User: A tryptophan sits on a strand amid the binding site of my target, a DUF5753 domain-containing protein from Actinospica acidithermotolerans.

Target: MVHTVRLVGADVSLIRLHRSGSNPSRWRQEHLEVVLDSSDLFAELCGGCGLPMLERIDPYGSLMLSSAEMDQFVTELSGLRQREKARFSGELFDRIEQLARRCSADSDLQLRIDGD

Starting antibody Fv: VH: QVQLVQSGAEVKKPGASVKVSCKASGYTFLDYAIHWVRQAPGQGLEWMGTILVNIGLPNYAQKFQGRVSMTRDTSTSTVYMELSSLRYEDTAVYYCARIEYRDTGYELSLYVSENFYWGQGTLVTVSS VL: QSVLTQPASVSGSPGQSITISCTGTSSDIGDDDDVSWYQQHPGKAPKLMIYEVSKRPSGVSSRFSGSKSGNTASLTISGLQAEDEADYYCFSPSSTDAYVFGGGTKLTVL

The two are predicted to dock like this:
């Protein structure tokens, strides 16, 4: 697919990993739920934000975070929300936080953040 | 200029633990996985496990399950291998090595490509 | 690890060709083309010689070639030279561990 580069969001998905077939070097990703960054706002706010975990989000790539990383993710998300309260949709933030808390509660889950 | 630089040689007593570090540079740390491989004196190469760096998800060889821990620190681009309850037969050179991983959004897989790089090795000696 | 079987040693004279075998099962060598070969000189880290059964990394001599038939992978070295004297290991995914090495083969150049 060859298209001009455009602004992309940072969609947040809750993932469960399964072993695939008989080979333990292969995994299948089950996408349980996704929060779409339809307005590209989350991606824009994370870029250059100075928060160590959120700044790793790549609008042209992917970032996966473990269940154990969710405390830091939620803390940083709350800090970003406080800093950017004039620009933030409470609904987008609430949905992302909800996935992070589900991920935190289940060590078999991961949070996946993808650029479009 | 891909580099994997490992911590220095260690001497440990039986029953202790050792933690070997492997600092990555010259590439995007999160895009790859890291194997740990050891070689006892006069012996062959032995695969110990792999860590998917992006997730921090380890996958251990059955032989080492329960004694090995593999972790990473994304802020320093460093992976760690810790081996506990050391025995004399754990005396070996321990290597980290970079391996490819492919992520389609639906599948994750590991594979060897020409972009496979070894660390310089870390001698761990277990003696009384 | 007993999954991948290599001969303990092979030998050849300068200029000859030799082949090192690596035999596994249908659930490792037979199932997956993620098979690689490493050369190791004494006191040094291993070096990747072949990946994906038959591909050579940049900088590896065309004297080294790889192939696979059924459950056996093969490394062939043509035009043997003294510096080829080393240990050689195959490496493959397996059904029990994500990866496993072969037991290693000592190549002696006579």
């Amino acid at each position: 697919m060859v298209h001009t580069v455009r602004l992309v969001g940072a969609d947040v998905s809750l993932i469960r990993l399964h072993r695939s077939g008989s080979n333990p070097s292969r995994w299948r990703q089950e996408h349980l739920e996704v929060v779409l960054d339809s307005s590209d706002l989350f991606a824009e706010l994370c870029g250059g934000c100075g928060l160590p975990m959120l700044e790793r989000i790549d609008p042209y790539g992917s970032l996966m975070l473990s269940s154990a990383e969710m405390d830091q993710f939620v803390t940083e998300l709350s800090g970003l929300r406080q800093r950017e309260k004039a620009r933030f949709s409470g609904e987008l933030f609430d949905r992302i936080e909800q996935l992070a808390r589900r991920c935190s509660a289940d060590s078999d889950l991961q949070l996946r953040i993808d650029g479009d | 200029q891909v580099q994997l630089v490992q911590s220095g040689a260690e001497v440990k007593k039986p029953g202790a633990s050792v933690k070997v570090s492997c600092k990555a540079s010259g590439y995007t740390f999160l895009d790859y996985a890291i194997h740990w491989v050891r070689q006892a004196p006069g012996q062959g190469l032995e695969w110990m496990g792999t860590i998917l760096v992006n997730i921090g998800l380890p996958n251990y060889a059955q032989k080492f399950q329960g004694r090995v821990s593999m972790t990473r620190d994304t802020s320093t681009s460093t992976v760690y291998m810790e081996l506990s309850s050391l025995r004399y037969e754990d005396t070996a050179v321990y290597y980290c090595a970079r391996i490819e991983y492919r992520d389609t959004g639906y599948e994750l897989s590991l594979y060897v490509s020409e972009n496979f790089y070894w660390g310089q090795g870390t001698l761990v000696t277990v003696s009384s | 690890q007993s999954v991948l079987t290599q001969p303990a040693s092979v030998s050849g004279s300068p200029g000859q060709s030799i082949t090192i075998s690596c035999t596994g099962t249908s659930s490792d060598i037979g199932d997956d083309d993620d098979v690689s070969w490493y050369q190791q000189h004494p006191g040094k880290a291993p070096k990747l010689m072949i990946y994906e059964v038959s591909k050579r990394p940049s900088g590896v001599s065309s004297r080294f070639s790889g192939s696979k038939s059924g459950n056996t992978a093969s490394l062939t070295i043509s035009g043997l030279q003294a510096e080829d004297e080393a240990d050689y290991y195959c490496f493959s995914p397996s059904s029990t561990d994500a990866y496993v090495f072969g037991g290693g083969t000592k190549l002696t150049v006579l």

Numbering is sequential along each chain. How should I read each step?

Advisor: Against the template, meaning the best design so far. All structures and binding effects come from a model, with no assay behind them. Contact partners are target residues throughout.

User: What about heavy-chain Asn54 to Tyr and Leu110 to Lys, with light-chain Ser95 to Val?

Advisor: Asn54, in CDR-H2, hydrogen-bonds to Met64's backbone. Leu110, in CDR-H3, rests on Ser25 and Trp27, while Ser95 grazes Ser22 and Pro24. The combination is predicted to be severely damaging. No reliable pose emerges; burying lysine's charge against Trp27 may contribute.

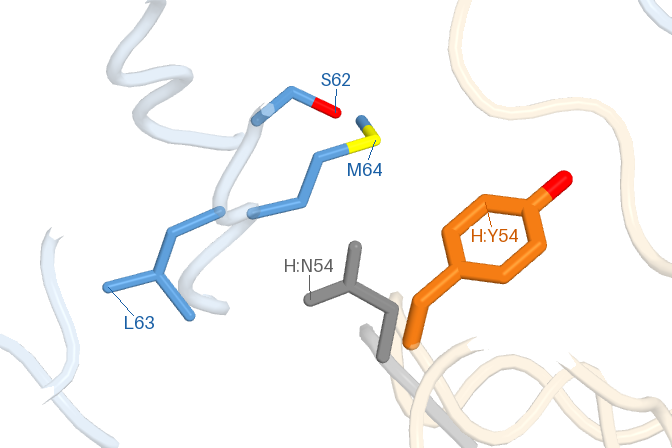
Heavy-chain Asn54 to Tyr, overlaid on the template's pose, with the old side chain gray, the new orange, and target Ser62, Leu63 and Met64 blue. In every panel, a dashed line is a polar contact in that particular model; some don't hold up in repeat predictions, and the text doesn't count them.

User: And heavy-chain Leu30 to Ile, Asp103 to Gly and Leu108 to Arg?

Advisor: Leu30 brushes Arg56 and Leu63. Asp103 hydrogen-bonds to Gln29 and salt-bridges Arg112, and Leu108 lies against Leu17, Trp27 and Gln29. These substitutions are expected to reduce affinity sharply. The pose becomes uncertain, perhaps because a salt bridge disappears while charge enters a greasy patch.

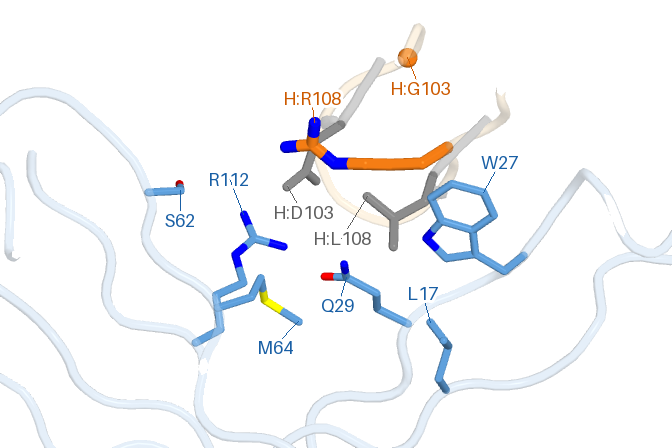
Heavy-chain Leu108 to Arg and Asp103 to Gly, near target Trp27, Gln29 and Arg112.

User: Heavy-chain Ile55 to Val, with light-chain Ser95 to Arg and Asp97 to Glu?

Advisor: Ile55 contacts Met64; both light-chain residues skim Pro24. The set is predicted to be tolerated, without gain, so the template stays. Valine keeps Met64 and adds Gln110, apparently preserving the nonpolar fit, while the others remain peripheral.

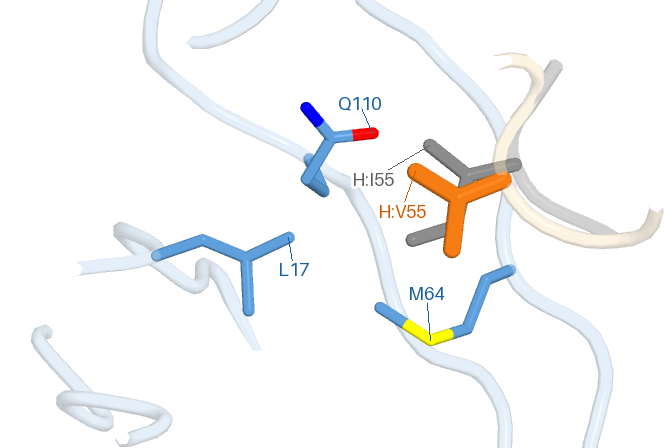
Heavy-chain Ile55 to Val, near target Met64 and Gln110.

User: How about heavy-chain Asp103 to Glu and Leu108 to Asn, with light-chain Tyr99 to Leu?

Advisor: Asp103 holds Gln29 and Arg112, Leu108 covers Leu17 and Trp27, and Tyr99 grazes Ser25. Together they are predicted to be highly damaging. With no dependable pose, the cause is unclear, though polar asparagine seems ill suited to leucine's surroundings.

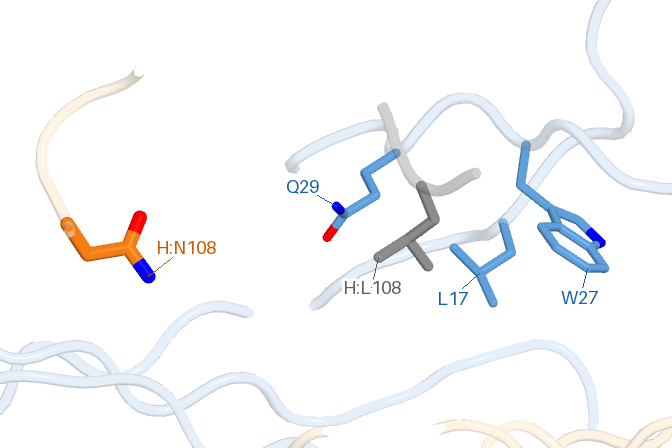
Heavy-chain Leu108 to Asn, overlaid on the template's pose, near target Leu17, Trp27 and Gln29.

User: What does heavy-chain Asp103 to Thr do alone?

Advisor: It replaces the partner of Gln29 and Arg112, and is expected to reduce affinity. Threonine touches Arg112 but makes neither polar bond, and a new salt bridge from heavy-chain Asp31 to Arg56 does not compensate. Aspartate's charge probably matters, and perhaps its length too.

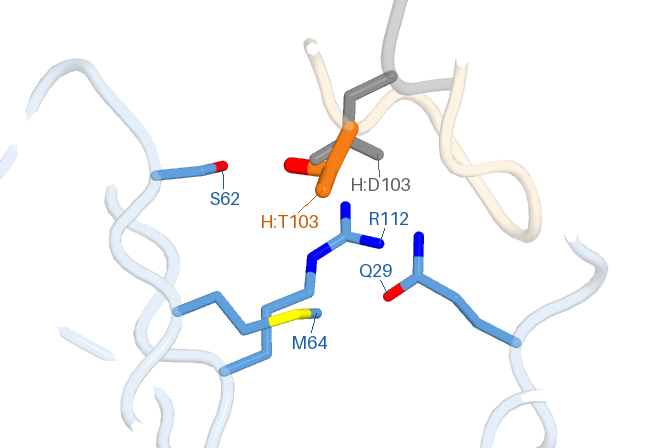
Heavy-chain Asp103 to Thr, near target Gln29 and Arg112.

User: Heavy-chain Asn59 to Leu and Gly105 to Arg, with light-chain Ser94 to Arg?

Advisor: Asn59 hydrogen-bonds to Pro24's backbone, Gly105's backbone bonds to His31, and Ser94 skims Ser22 through Pro24. Affinity is expected to hold steady, and nothing is adopted. Leu59 trades its bond for packing against Trp27. Arg105 keeps His31 and reaches Asp114 and Gly115, but repulsion from nearby Arg112 may offset that.

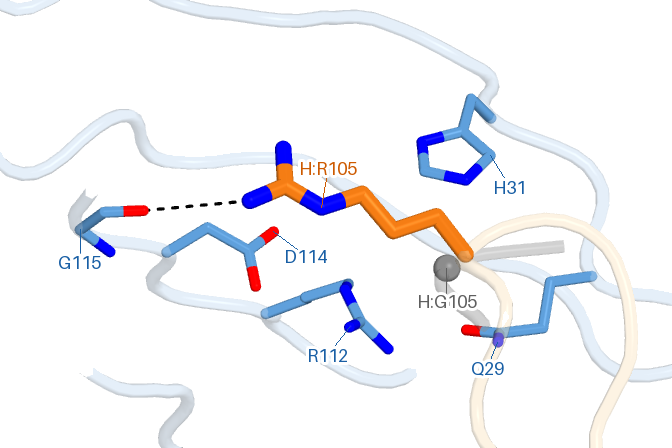
Heavy-chain Gly105 to Arg, near target His31, Arg112, Asp114 and Gly115.

User: Next, heavy-chain Leu52 to Asn, Gly105 to Arg and Tyr106 to Trp?

Advisor: Leu52 leans on Trp27, Gly105 bonds to His31, and Tyr106 touches His31 while pairing backbones with Gln29. A large drop in affinity is expected, and no trustworthy pose remains. Since Arg105 is accommodated in the previous step, lost packing on Trp27 or tryptophan's bulk seems likelier responsible.

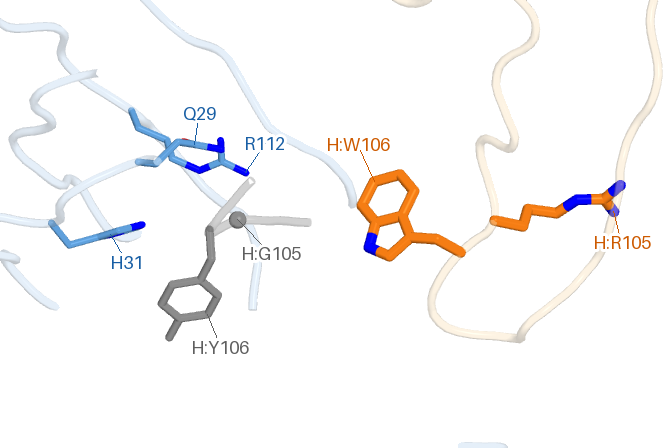
Heavy-chain Tyr106 to Trp and Gly105 to Arg, overlaid on the template's pose, near target Gln29, His31 and Arg112.

User: And heavy-chain Asn54 to Met alone?

Advisor: Asn54 supplies the hydrogen bond to Met64's backbone. The substitution is predicted to be advantageous and enters the template. Methionine settles against Leu63 and Met64, and neighboring heavy-chain Ile55 gains Leu65. This hydrophobic strand seems to reward a flexible nonpolar side chain more than one hydrogen bond.

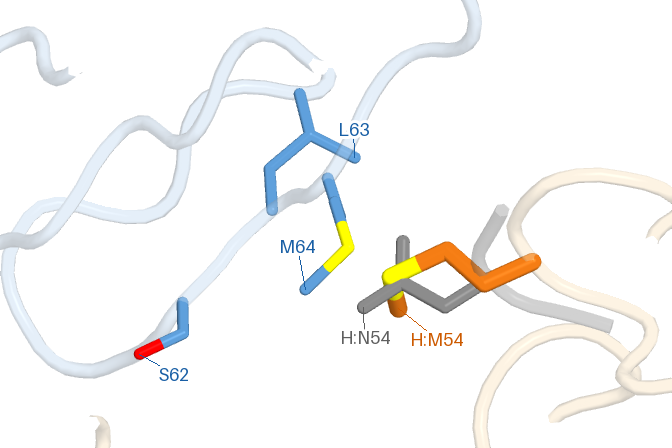
Heavy-chain Asn54 to Met, near target Leu63 and Met64.

User: Heavy-chain Gly105 to Ser and Ser109 to Ala, with light-chain Tyr99 to Gln?

Advisor: Gly105 bonds to His31, Ser109 now only brushes Ser25 and Arg26, and Tyr99 rests on Ser25. These are predicted to be tolerated, leaving the template unchanged. Ser105 keeps the backbone bond, Ala109 meets Arg26, and Gln99 loses steady contact. New light-chain backbone bonds may balance light-chain Asp32 releasing Asn23 and Arg26.

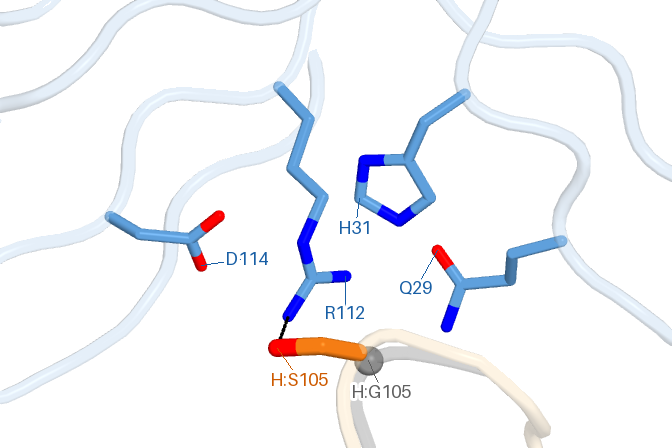
Heavy-chain Gly105 to Ser, near target His31 and Arg112.

User: What about heavy-chain Gly105 to Tyr and Tyr106 to Leu, with light-chain Tyr99 to Asn?

Advisor: The heavy-chain pair binds His31 and Gln29 through backbone atoms; Tyr99 touches Ser25. Little change in affinity is expected, so the template stands. Tyr105 adds packing and another bond to His31, while Asn99 loses contact. Both backbone bonds survive, which may explain the latitude here.

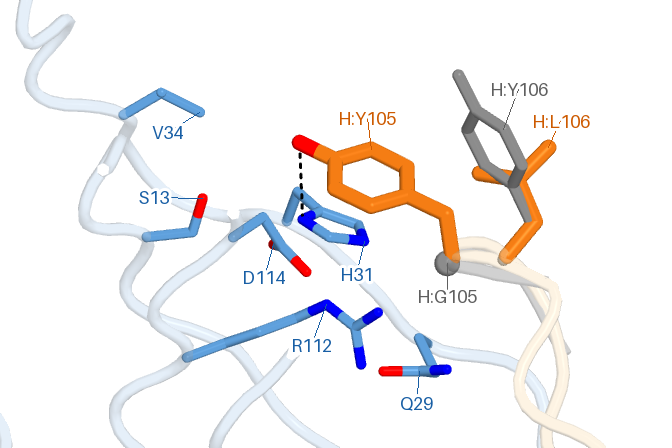
Heavy-chain Gly105 to Tyr and Tyr106 to Leu, near target Gln29 and His31.

User: Heavy-chain Asp103 to Gly and Leu110 to Phe, with light-chain Ser94 to Phe?

Advisor: Asp103 engages Gln29 and Arg112, Leu110 contacts Ser25 and Trp27, and Ser94 grazes Ser22 through Pro24. This step is predicted to be very damaging, with no credible pose. Losing aspartate is a plausible cause, given the threonine result.

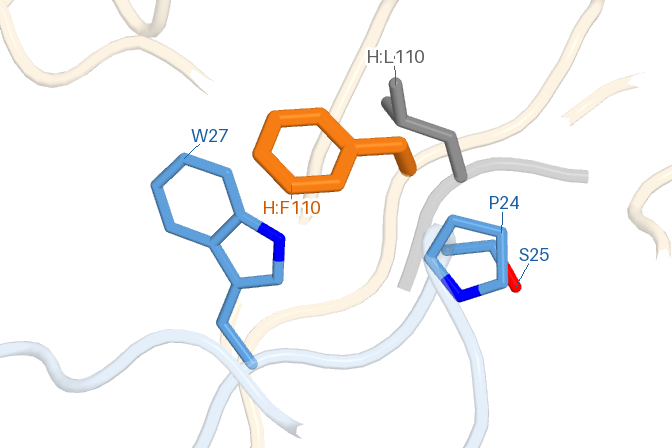
Heavy-chain Leu110 to Phe, near target Pro24, Ser25 and Trp27.

User: And heavy-chain Leu30 to Tyr and Leu108 to Ile, with light-chain Ala98 to Glu?

Advisor: Leu30 skims Arg56, Leu108 lies along Trp27, and Ala98 touches Ser25. The trio is expected to enhance affinity and joins the template. Tyr30 packs against Arg56, Ile108 keeps Trp27 and adds Gln29, and Glu98 only brushes Pro24. An aromatic ring beside arginine could help, though no substitution is isolated.

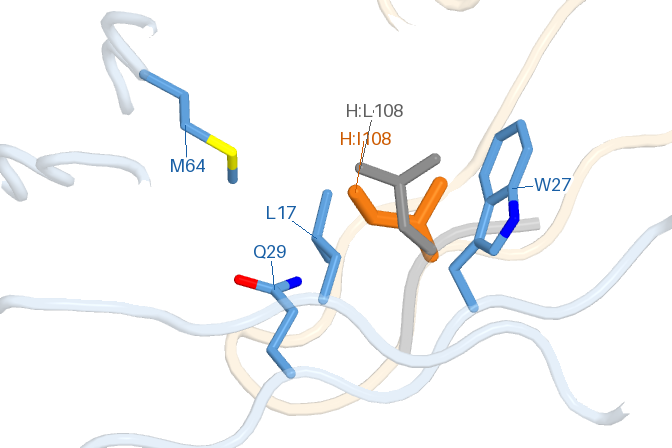
Heavy-chain Leu108 to Ile, near target Trp27 and Gln29.

User: Heavy-chain Tyr30 to Phe?

Advisor: Tyr30 lies against Arg56. Removing its hydroxyl is predicted to be tolerated, without benefit, so tyrosine stays. Phenylalanine keeps that contact, suggesting the ring suffices.

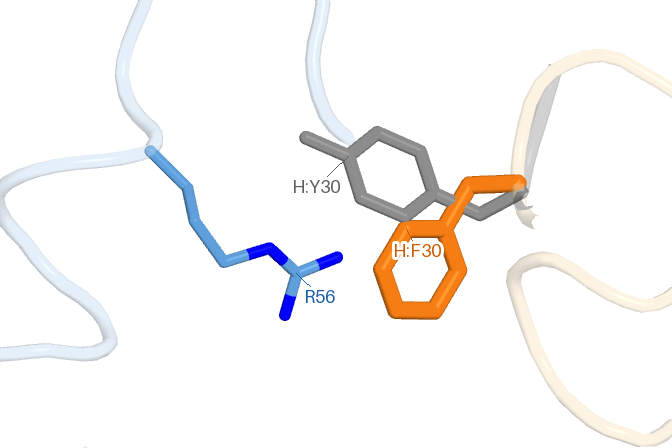
Heavy-chain Tyr30 to Phe, near target Arg56.

User: Heavy-chain Tyr106 to Arg and Leu110 to Phe, with light-chain Asp32 to Phe?

Advisor: Tyr106 and Leu110 pair backbones with Gln29 and Ser25 respectively, and Asp32 now scarcely reaches Asn23. The combination is predicted to be advantageous and becomes the template. Both backbone pairings persist, Phe110 reaches Trp27, and Phe32 packs against Asn23. The rings may fill space better, though credit is shared. Phe110's earlier setback therefore probably reflects its accompanying substitutions.

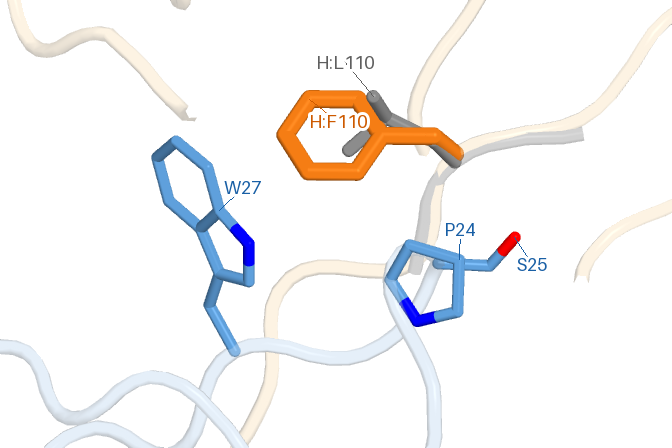
Heavy-chain Leu110 to Phe, near target Ser25 and Trp27.

User: Which design comes out best, and what does this target want?

Advisor: That last template, which has a confident modelled interface and is expected to enhance affinity greatly over the start. It carries heavy-chain Tyr30, Met54, Arg106, Ile108 and Phe110, plus light-chain Phe32 and Glu98.

Final sequence: VH: QVQLVQSGAEVKKPGASVKVSCKASGYTFYDYAIHWVRQAPGQGLEWMGTILVMIGLPNYAQKFQGRVSMTRDTSTSTVYMELSSLRYEDTAVYYCARIEYRDTGREISFYVSENFYWGQGTLVTVSS VL: QSVLTQPASVSGSPGQSITISCTGTSSDIGDFDDVSWYQQHPGKAPKLMIYEVSKRPSGVSSRFSGSKSGNTASLTISGLQAEDEADYYCFSPSSTDEYVFGGGTKLTVL

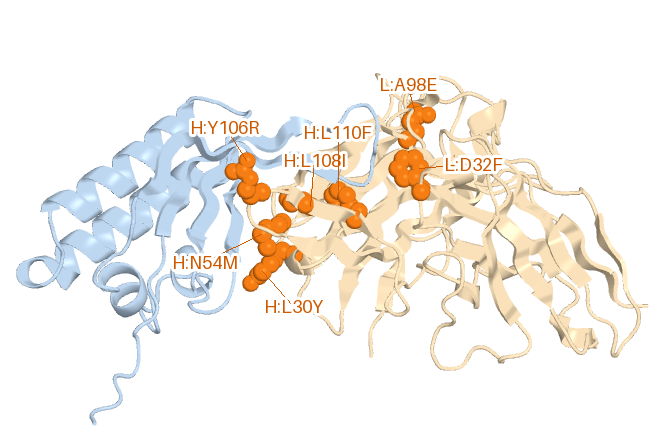
The final complex, with the target pale blue, the binder pale orange and changed side chains as orange spheres.

The predictions favor a CDR-H3 whose backbone pairs with target Ser25, Trp27 and Gln29. They favor nonpolar side chains at heavy-chain 52, 108 and 110 around Trp27 and Leu17, and at 54 and 55 against Leu63 and Met64. Heavy-chain 30 suits an aromatic ring beside Arg56, and Asp103 is best kept facing Arg112. Heavy-chain 105 and 106 and the light-chain CDR3 edge accept more variety. Avoid replacing Asp103 and, on evidence from combined substitutions only, placing polar or charged side chains at heavy-chain 52, 108 or 110.